# Fitting a nanobody to the aromatic face of CspD

The surface this nanobody covers is a sheet of exposed aromatic side chains, bordered by loops carrying lysine and arginine. It belongs to the cold shock-like protein CspD from Gammaproteobacteria.

Target sequence: MHSGSVKWFNNAKGYGFIVCEEFNEDLFIHYSAIKVEGYKTLKAGQAVTFQVEPGKRGLHAIDITPVTTSQSDSPQQEEKGEVAQQKQTA

Starting nanobody: QVQLVESGGGLVQPGGSLRLSCAASRSLSSFVLMGWYRQAPGKERESVASHFTFIGSFYADSVKGRFTISRDNAKNTVYLQMNSLKPEDTAVYYCTTDLWGTEDTSWGQGTQVTVSS

Here is the predicted structure of the unmutated complex.
Amino acid sequence: MHSGSVKWFNNAKGYGFIVCEEFNEDLFIHYSAIKVEGYKTLKAGQAVTFQVEPGKRGLHAIDITPVTTSQSDSPQQEEKGEVAQQKQTA
Amino acid sequence: QVQLVESGGGLVQPGGSLRLSCAASRSLSSFVLMGWYRQAPGKERESVASHFTFIGSFYADSVKGRFTISRDNAKNTVYLQMNSLKPEDTAVYYCTTDLWGTEDTSWGQGTQVTVSS
Repeated sequence: MHSGSVKWFNNAKGYGFIVCEEFNEDLFIHYSAIKVEGYKTLKAGQAVTFQVEPGKRGLHAIDITPVTTSQSDSPQQEEKGEVAQQKQTA
Repeated sequence: QVQLVESGGGLVQPGGSLRLSCAASRSLSSFVLMGWYRQAPGKERESVASHFTFIGSFYADSVKGRFTISRDNAKNTVYLQMNSLKPEDTAVYYCTTDLWGTEDTSWGQGTQVTVSS
């Protein structure tokens, strides 16, 4: 599991690149690798977690999960910030 | 710097076929995305077909099943096979590539495809 941020993402083409300090090069991301259903775009600067696909040309990020709320480093804090609540209701 | 040269456009009757070629000045392995766009008079430029080397190919709904993007790595050439052509496919077709790691897109000069009886 790795953490990084979106360097840029082109919404119309559905791809972009992630920067991560563990790697010497940017990592490719395609919207089909975003793990949250319904998410097809990302914003520059968006924090994400991801796995790296081995054996491909360059590095590919897969199983990408946007990090929408900064977690404190303490597990006892609940999330705070904007939504707390995901209210996507139906 | 990437140079792209398209060829293969022309005039064809409805129902006909054309194959567009795009010769690239660099190895196709340098690109994360290769694609074809088109622009008809009075319309915005639109994506027609795209190919991500390690993901697959994607097509506009209006051409799905009729157009196929392919490549020949030994010739550094990308192709667009266009079958069952319709008058609404009339446009200038542009080959495009994105180098790995950049957002900037390289464009060819375009080749005219005209579908008319």

Every structure here is a computed model, and every binding outcome is a prediction rather than a measurement. Numbering runs sequentially along each chain, not by an antibody scheme. Each round makes swaps in the current lead, the best nanobody so far. Residues belong to the nanobody unless marked as the target's.

## Round 1: D98->F and T102->R

Problem: Do D98->F and T102->R, both in CDR3, reduce binding to the target?

Solution: Yes, predicted binding falls sharply, and the starting design remains the lead.

D98 forms a salt bridge with target K13, and both hydrogen-bonds to and rests against target Y15. T102 only grazes target W8 and Y15. The variant cannot be placed reliably on the target. Phenylalanine can make neither of aspartate's polar bonds, a plausible cause, though the new arginine may contribute.

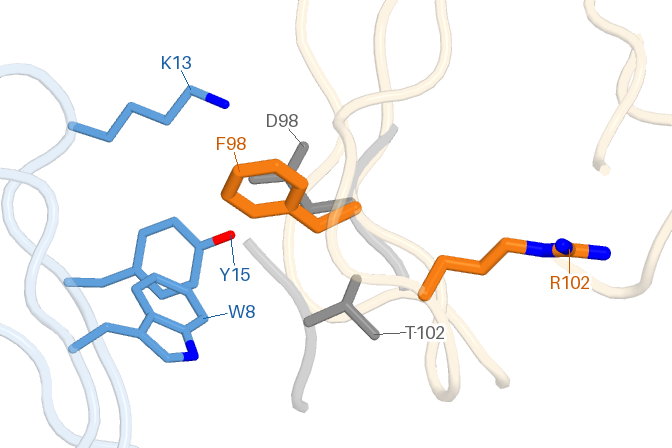
D98->F and T102->R laid onto the earlier pose, with old side chains gray, new ones orange, and target W8, K13 and Y15 blue. In every panel, a dashed line is a polar contact in that particular model; the text goes by what most predictions agree on, which may be fewer bonds.

## Round 2: V32->A

Problem: Is V32->A, in CDR1, a neutral change for binding?

Solution: No, it is predicted to be beneficial, and the variant becomes the current lead.

Valine lies against target Y15 and F28, whereas alanine meets target F17 and F28. Removing two methyl groups may let the loop settle more comfortably among these rings.

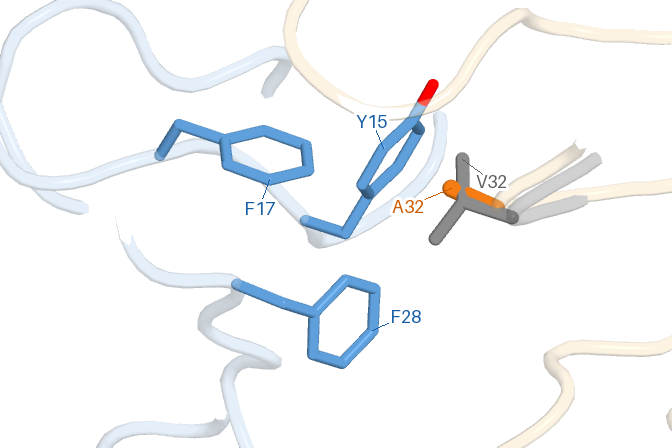
V32->A beside target Y15, F17 and F28.

## Round 3: I55->V

Problem: Should we expect the I55->V variant to keep, gain or lose binding?

Solution: It is predicted to keep it, and the lead is unchanged.

Both side chains at this CDR2 position sit against target F28 and H30. Valine preserves the branched, nonpolar shape, so isoleucine's extra carbon appears dispensable.

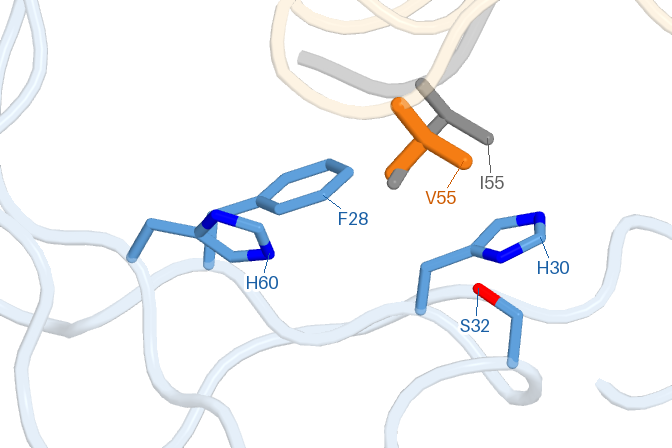
I55->V near target F28, H30, S32 and H60.

## Round 4: L33->Y, F52->V and I55->H

Problem: What is the binding consequence of L33->Y, F52->V and I55->H?

Solution: Reduced binding is predicted, so the swaps are dropped.

In CDR1, Y33 retains leucine's contacts with target K13 and Y15. In CDR2, V52 still reaches target Y15, F28 and H30, while H55 keeps its neighbors and adds a hydrogen bond to target H30. However, A32 shifts from target F28 to Y15, and W100 loses target G58. The overall fit may suffer despite the added bond, but no single swap can be blamed.

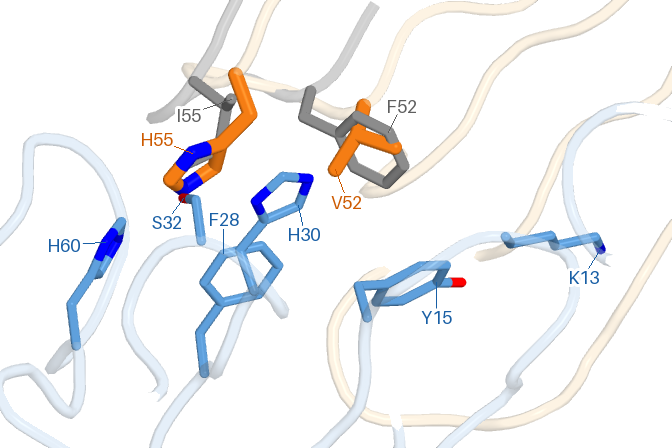
F52->V and I55->H with target residues including Y15, F28 and H30.

## Round 5: F52->L, F54->G and I55->V

Problem: In which direction do the CDR2 swaps F52->L, F54->G and I55->V push binding?

Solution: Nowhere much. Predicted binding stays put, as does the lead.

L52 holds target Y15 and F28 but lets go of target H30. F54 leans on target F28 and H60, whereas glycine merely skims target K56 and H60. V55 keeps isoleucine's contacts, and A32 again trades target F28 for Y15. In this combination, neither phenylalanine ring seems essential.

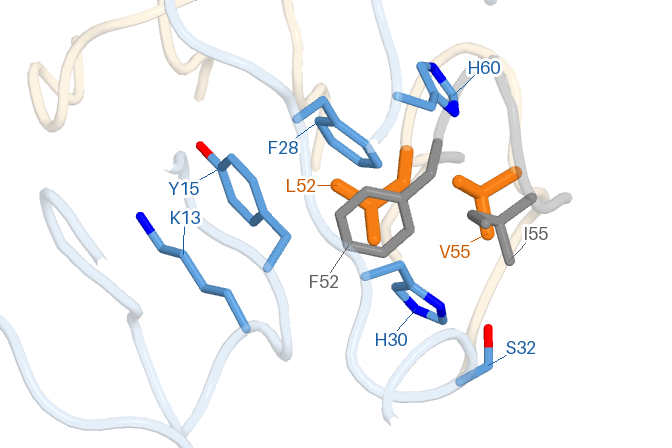
F52->L and I55->V with target residues including Y15, F28 and H30.

## Round 6: W100->V

Problem: Does W100->V, in CDR3, reduce binding?

Solution: Yes, it lowers predicted binding, so tryptophan stays.

The broad indole spans target F17, F28 and G58, while valine reaches only target F17. Being nonpolar is apparently not enough here. The side chain probably needs enough area to cover both target rings and reach the neighboring loop.

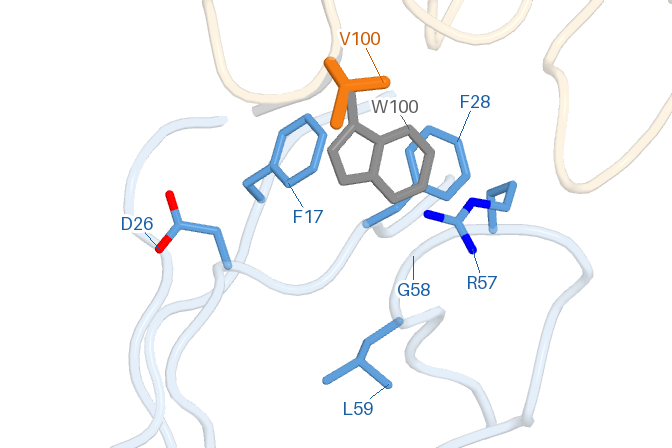
W100->V with target residues including F17, F28, R57 and G58.

## Round 7: T53->I and E103->P

Problem: Is pairing T53->I with E103->P neutral as far as binding goes?

Solution: No, the modelled effect is beneficial, and both swaps enter the current lead.

In CDR2, T53 has no consistent partner, but isoleucine rests against target R57. In CDR3, proline lies against target W8, as glutamate did. Proline rings often pair well with tryptophan and can stiffen a loop, while isoleucine adds nonpolar surface. Either swap, or both, could explain the gain.

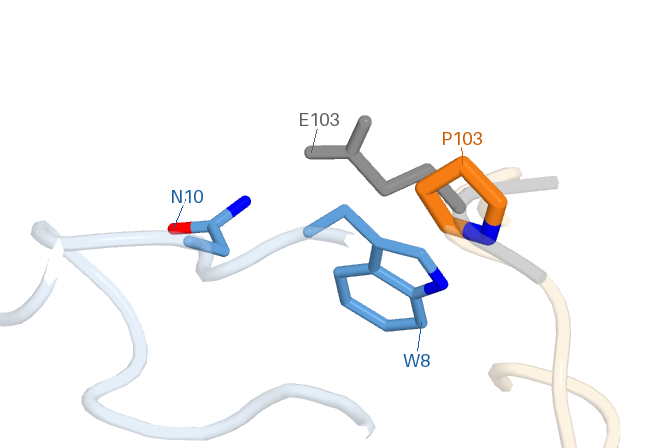
E103->P beside target W8 and N10.

## Round 8: I53->Y, F54->R and T105->E

Problem: Is a variant with I53->Y, F54->R and T105->E expected to keep, gain or lose binding?

Solution: It is expected to lose a great deal, and the lead stands.

In the lead, I53 touches target R57, F54 meets target F28, G55 and H60, and T105 in CDR3 hydrogen-bonds to target K13. The variant has no dependable modelled position. Arginine near the target's positively charged loop might be repelled, but tyrosine's bulk or a disturbed hydrogen bond could also matter.

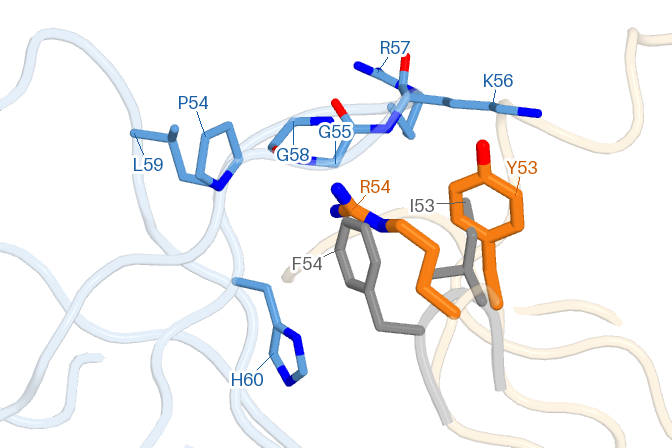
F54->R and I53->Y laid onto the earlier pose, along target residues P54 to H60.

## Round 9: S30->G

Problem: How would you sum up the effect of S30->G on binding?

Solution: Predicted binding is essentially unaltered, and the swap is not carried forward.

Serine and glycine at this CDR1 position both just brush target R57, suggesting that the hydroxyl contributes little. F54 picks up a contact with target G58, without evident benefit.

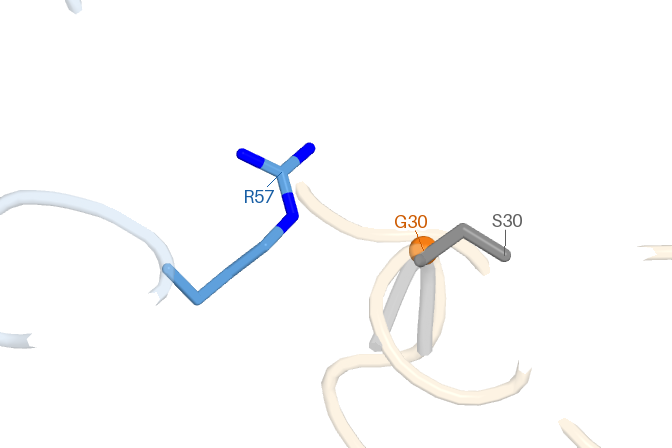
S30->G next to target R57.

## Round 10: F58->I

Problem: Which way does F58->I, in CDR2, move binding?

Solution: Neither way. Computed binding is about level, and the lead retains F58.

Phenylalanine rests on target H30, which isoleucine hardly reaches, and F54 gains a contact with target L59. Either the ring's contribution is modest or small adjustments elsewhere make up for it.

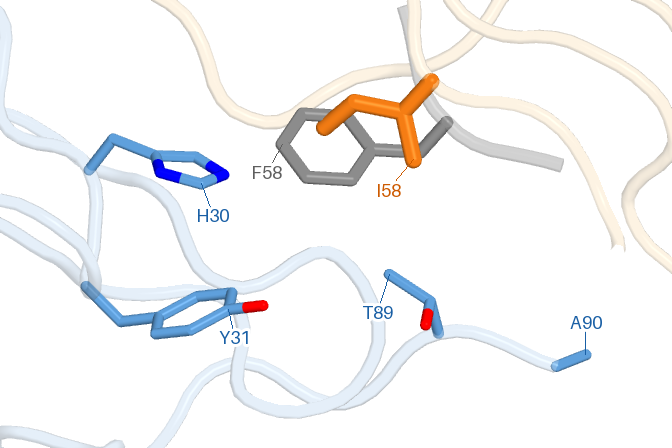
F58->I near target H30, Y31, T89 and A90.

## Round 11: F54->S

Problem: Does F54->S weaken binding to the target?

Solution: No, it increases predicted binding, and this variant takes over as lead.

The ring's contacts with target F28, G55 and H60 give way to a hydrogen bond from serine to the backbone of target K56. Next door, I55 now reaches target H60. A small polar group seems to suit this loop edge. Glycine, which has no hydroxyl, brought no gain in round 5, although other swaps accompanied it.

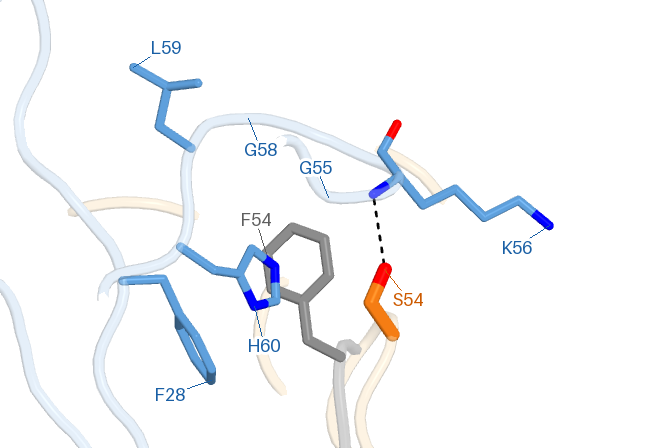
F54->S with target residues including F28, G55, K56 and H60.

## Round 12: M34->V, I55->V and T102->S

Problem: Taken together, are M34->V, I55->V and T102->S neutral for binding?

Solution: No, they are predicted to help, and all three join the current lead.

The contacts do not explain why. Position 34 in CDR1 has no stable target partner before or after, and S102 skims target W8 and Y15 as threonine did. V55 keeps target F28 and H30 but loses target H60, while I53 parts from target R57. I55->V alone was neutral in an earlier lead, so the credit remains unassigned.

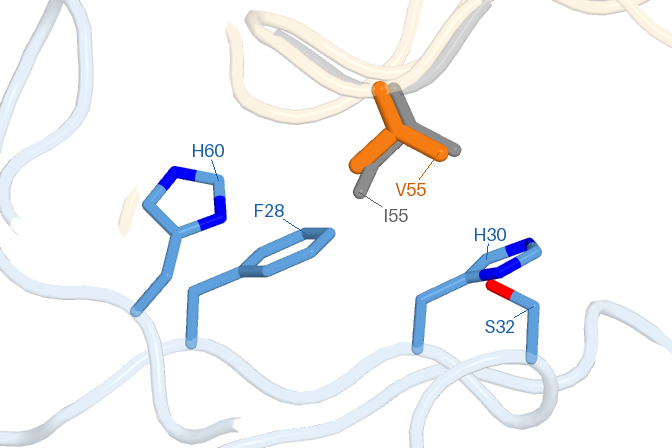
I55->V among target F28, H30, S32 and H60.

## Round 13: V55->N

Problem: Will the V55->N variant keep, gain or lose binding?

Solution: It is predicted to lose heavily, so valine remains.

Valine nestles against target F28 and H30, but asparagine only grazes the histidine. The change spreads: A32 loses target F28, I53 loses its contact with target K56, and S54 loses its hydrogen bond to that residue's backbone. New contacts appear, from S29 and S54 to target R57 and from A32 to target F17, but apparently cannot compensate. A polar amide seems a poor substitute for a nonpolar side chain that may steady CDR2.

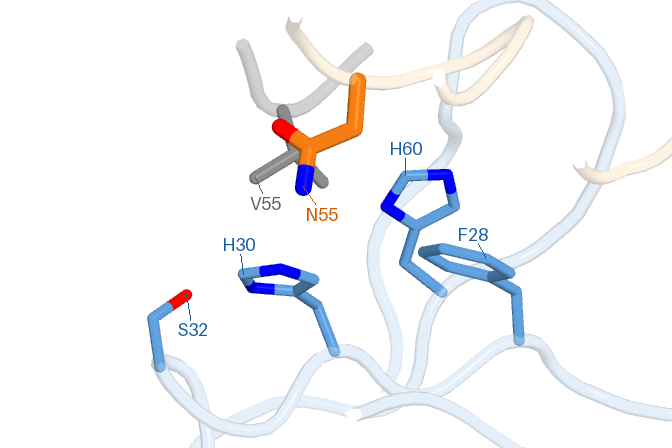
V55->N near target F28, H30, S32 and H60.

## Round 14: L33->E, F52->L and P103->E

Problem: What do L33->E, F52->L and P103->E mean for binding?

Solution: Greatly reduced binding is predicted, and none is adopted.

In the lead, L33 lies against target K13 and Y15, F52 against target Y15, F28 and H30, and P103 against target W8. No trustworthy arrangement emerges for the variant. L52 and E103 both occurred in earlier designs that sat stably on the target, which casts suspicion on burying a charge at position 33, though that swap is never tested alone.

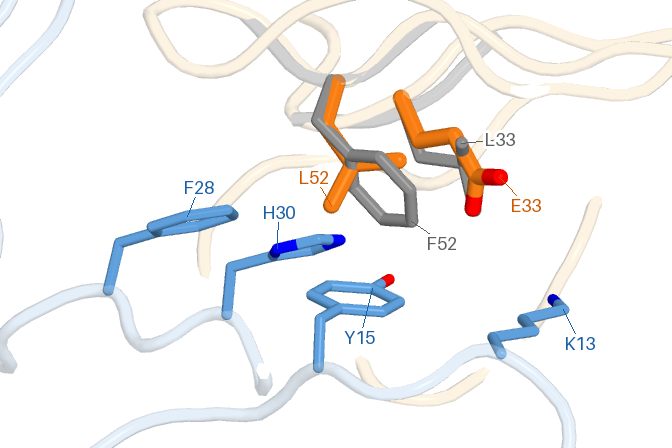
F52->L and L33->E laid onto the earlier pose, with target K13, Y15, F28 and H30.

## Round 15: A32->F, F58->Y and D98->G

Problem: In which direction do A32->F, F58->Y and D98->G push binding?

Solution: Steeply downward in the prediction, leaving the lead as it is.

The lead's A32 touches target F28, its F58 touches target H30, and its D98 bonds to target K13 and Y15. The variant's placement is too uncertain to read contacts from. Glycine removes the acidic group, and phenylalanine may crowd a site where shrinking helped, but any of the three swaps could contribute.

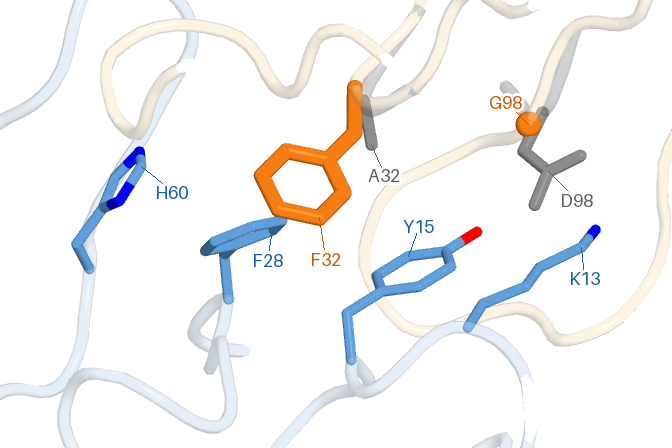
A32->F and D98->G laid onto the earlier pose, with target K13, Y15, F28 and H60.

## Round 16: F58->Y

Problem: Does F58->Y on its own reduce binding?

Solution: Yes, predicted binding drops by a large margin, and phenylalanine stays.

Tyrosine still rests on target H30. Elsewhere, A32 loses target F28 and I53 loses target K56, while S29 gains a backbone hydrogen bond to target R57. Since isoleucine was tolerated in an earlier lead, the added hydroxyl may be nudging the nanobody out of position, though the contacts hardly account for so large a loss.

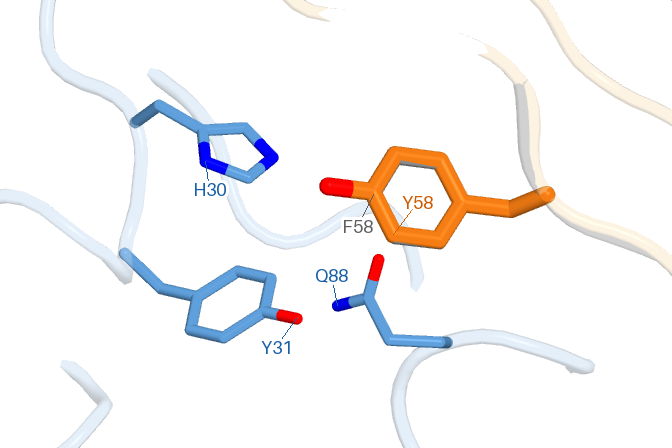
F58->Y with the old binder laid onto the new pose, near target H30, Y31 and Q88.

## What this target wants from a binder

The best design is the lead from round 12, which carries V32->A, M34->V, T53->I, F54->S, I55->V, T102->S and E103->P. Its predicted binding is far better than the starting design's, and its interface is modelled with confidence.

Final sequence: QVQLVESGGGLVQPGGSLRLSCAASRSLSSFALVGWYRQAPGKERESVASHFISVGSFYADSVKGRFTISRDNAKNTVYLQMNSLKPEDTAVYYCTTDLWGSPDTSWGQGTQVTVSS

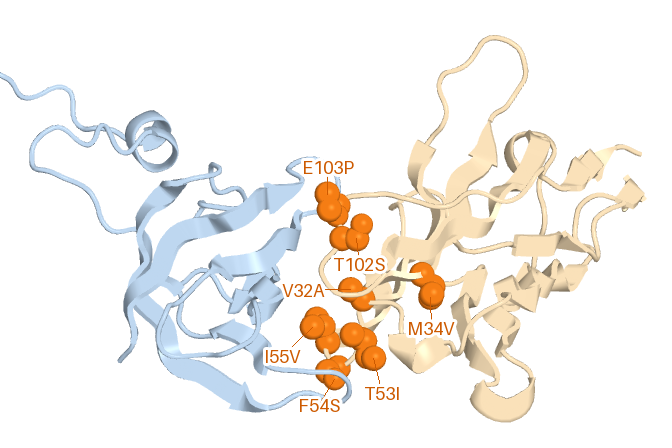
The final complex, with the target pale blue, the binder pale orange, and side chains that differ from the start as orange spheres.

The predictions favor nonpolar cover for the target's aromatic face, sized to each spot. Broad W100 spans target F17 and F28, small A32 sits on target F28, and valine or isoleucine at 55 meets target F28 and H30. L33 and F52 cover target Y15, F58 rests on target H30, and P103 lies against target W8.

At the edges, they favor well-placed polar groups. D98 pairs with target K13 and Y15, T105 also bonds to target K13, and S54 bonds to the backbone of target K56, a residue that I53 touches too. Framework R71 remains close to that lysine, a like-charge pairing whose cost is untested.

The clearest things to avoid, each predicted to hurt on its own, are valine at 100, asparagine at 55 and tyrosine at 58. Removing D98, adding bulk at 32, or introducing charge at 33, 54 or 105 also looks risky, although that evidence comes only from combined swaps.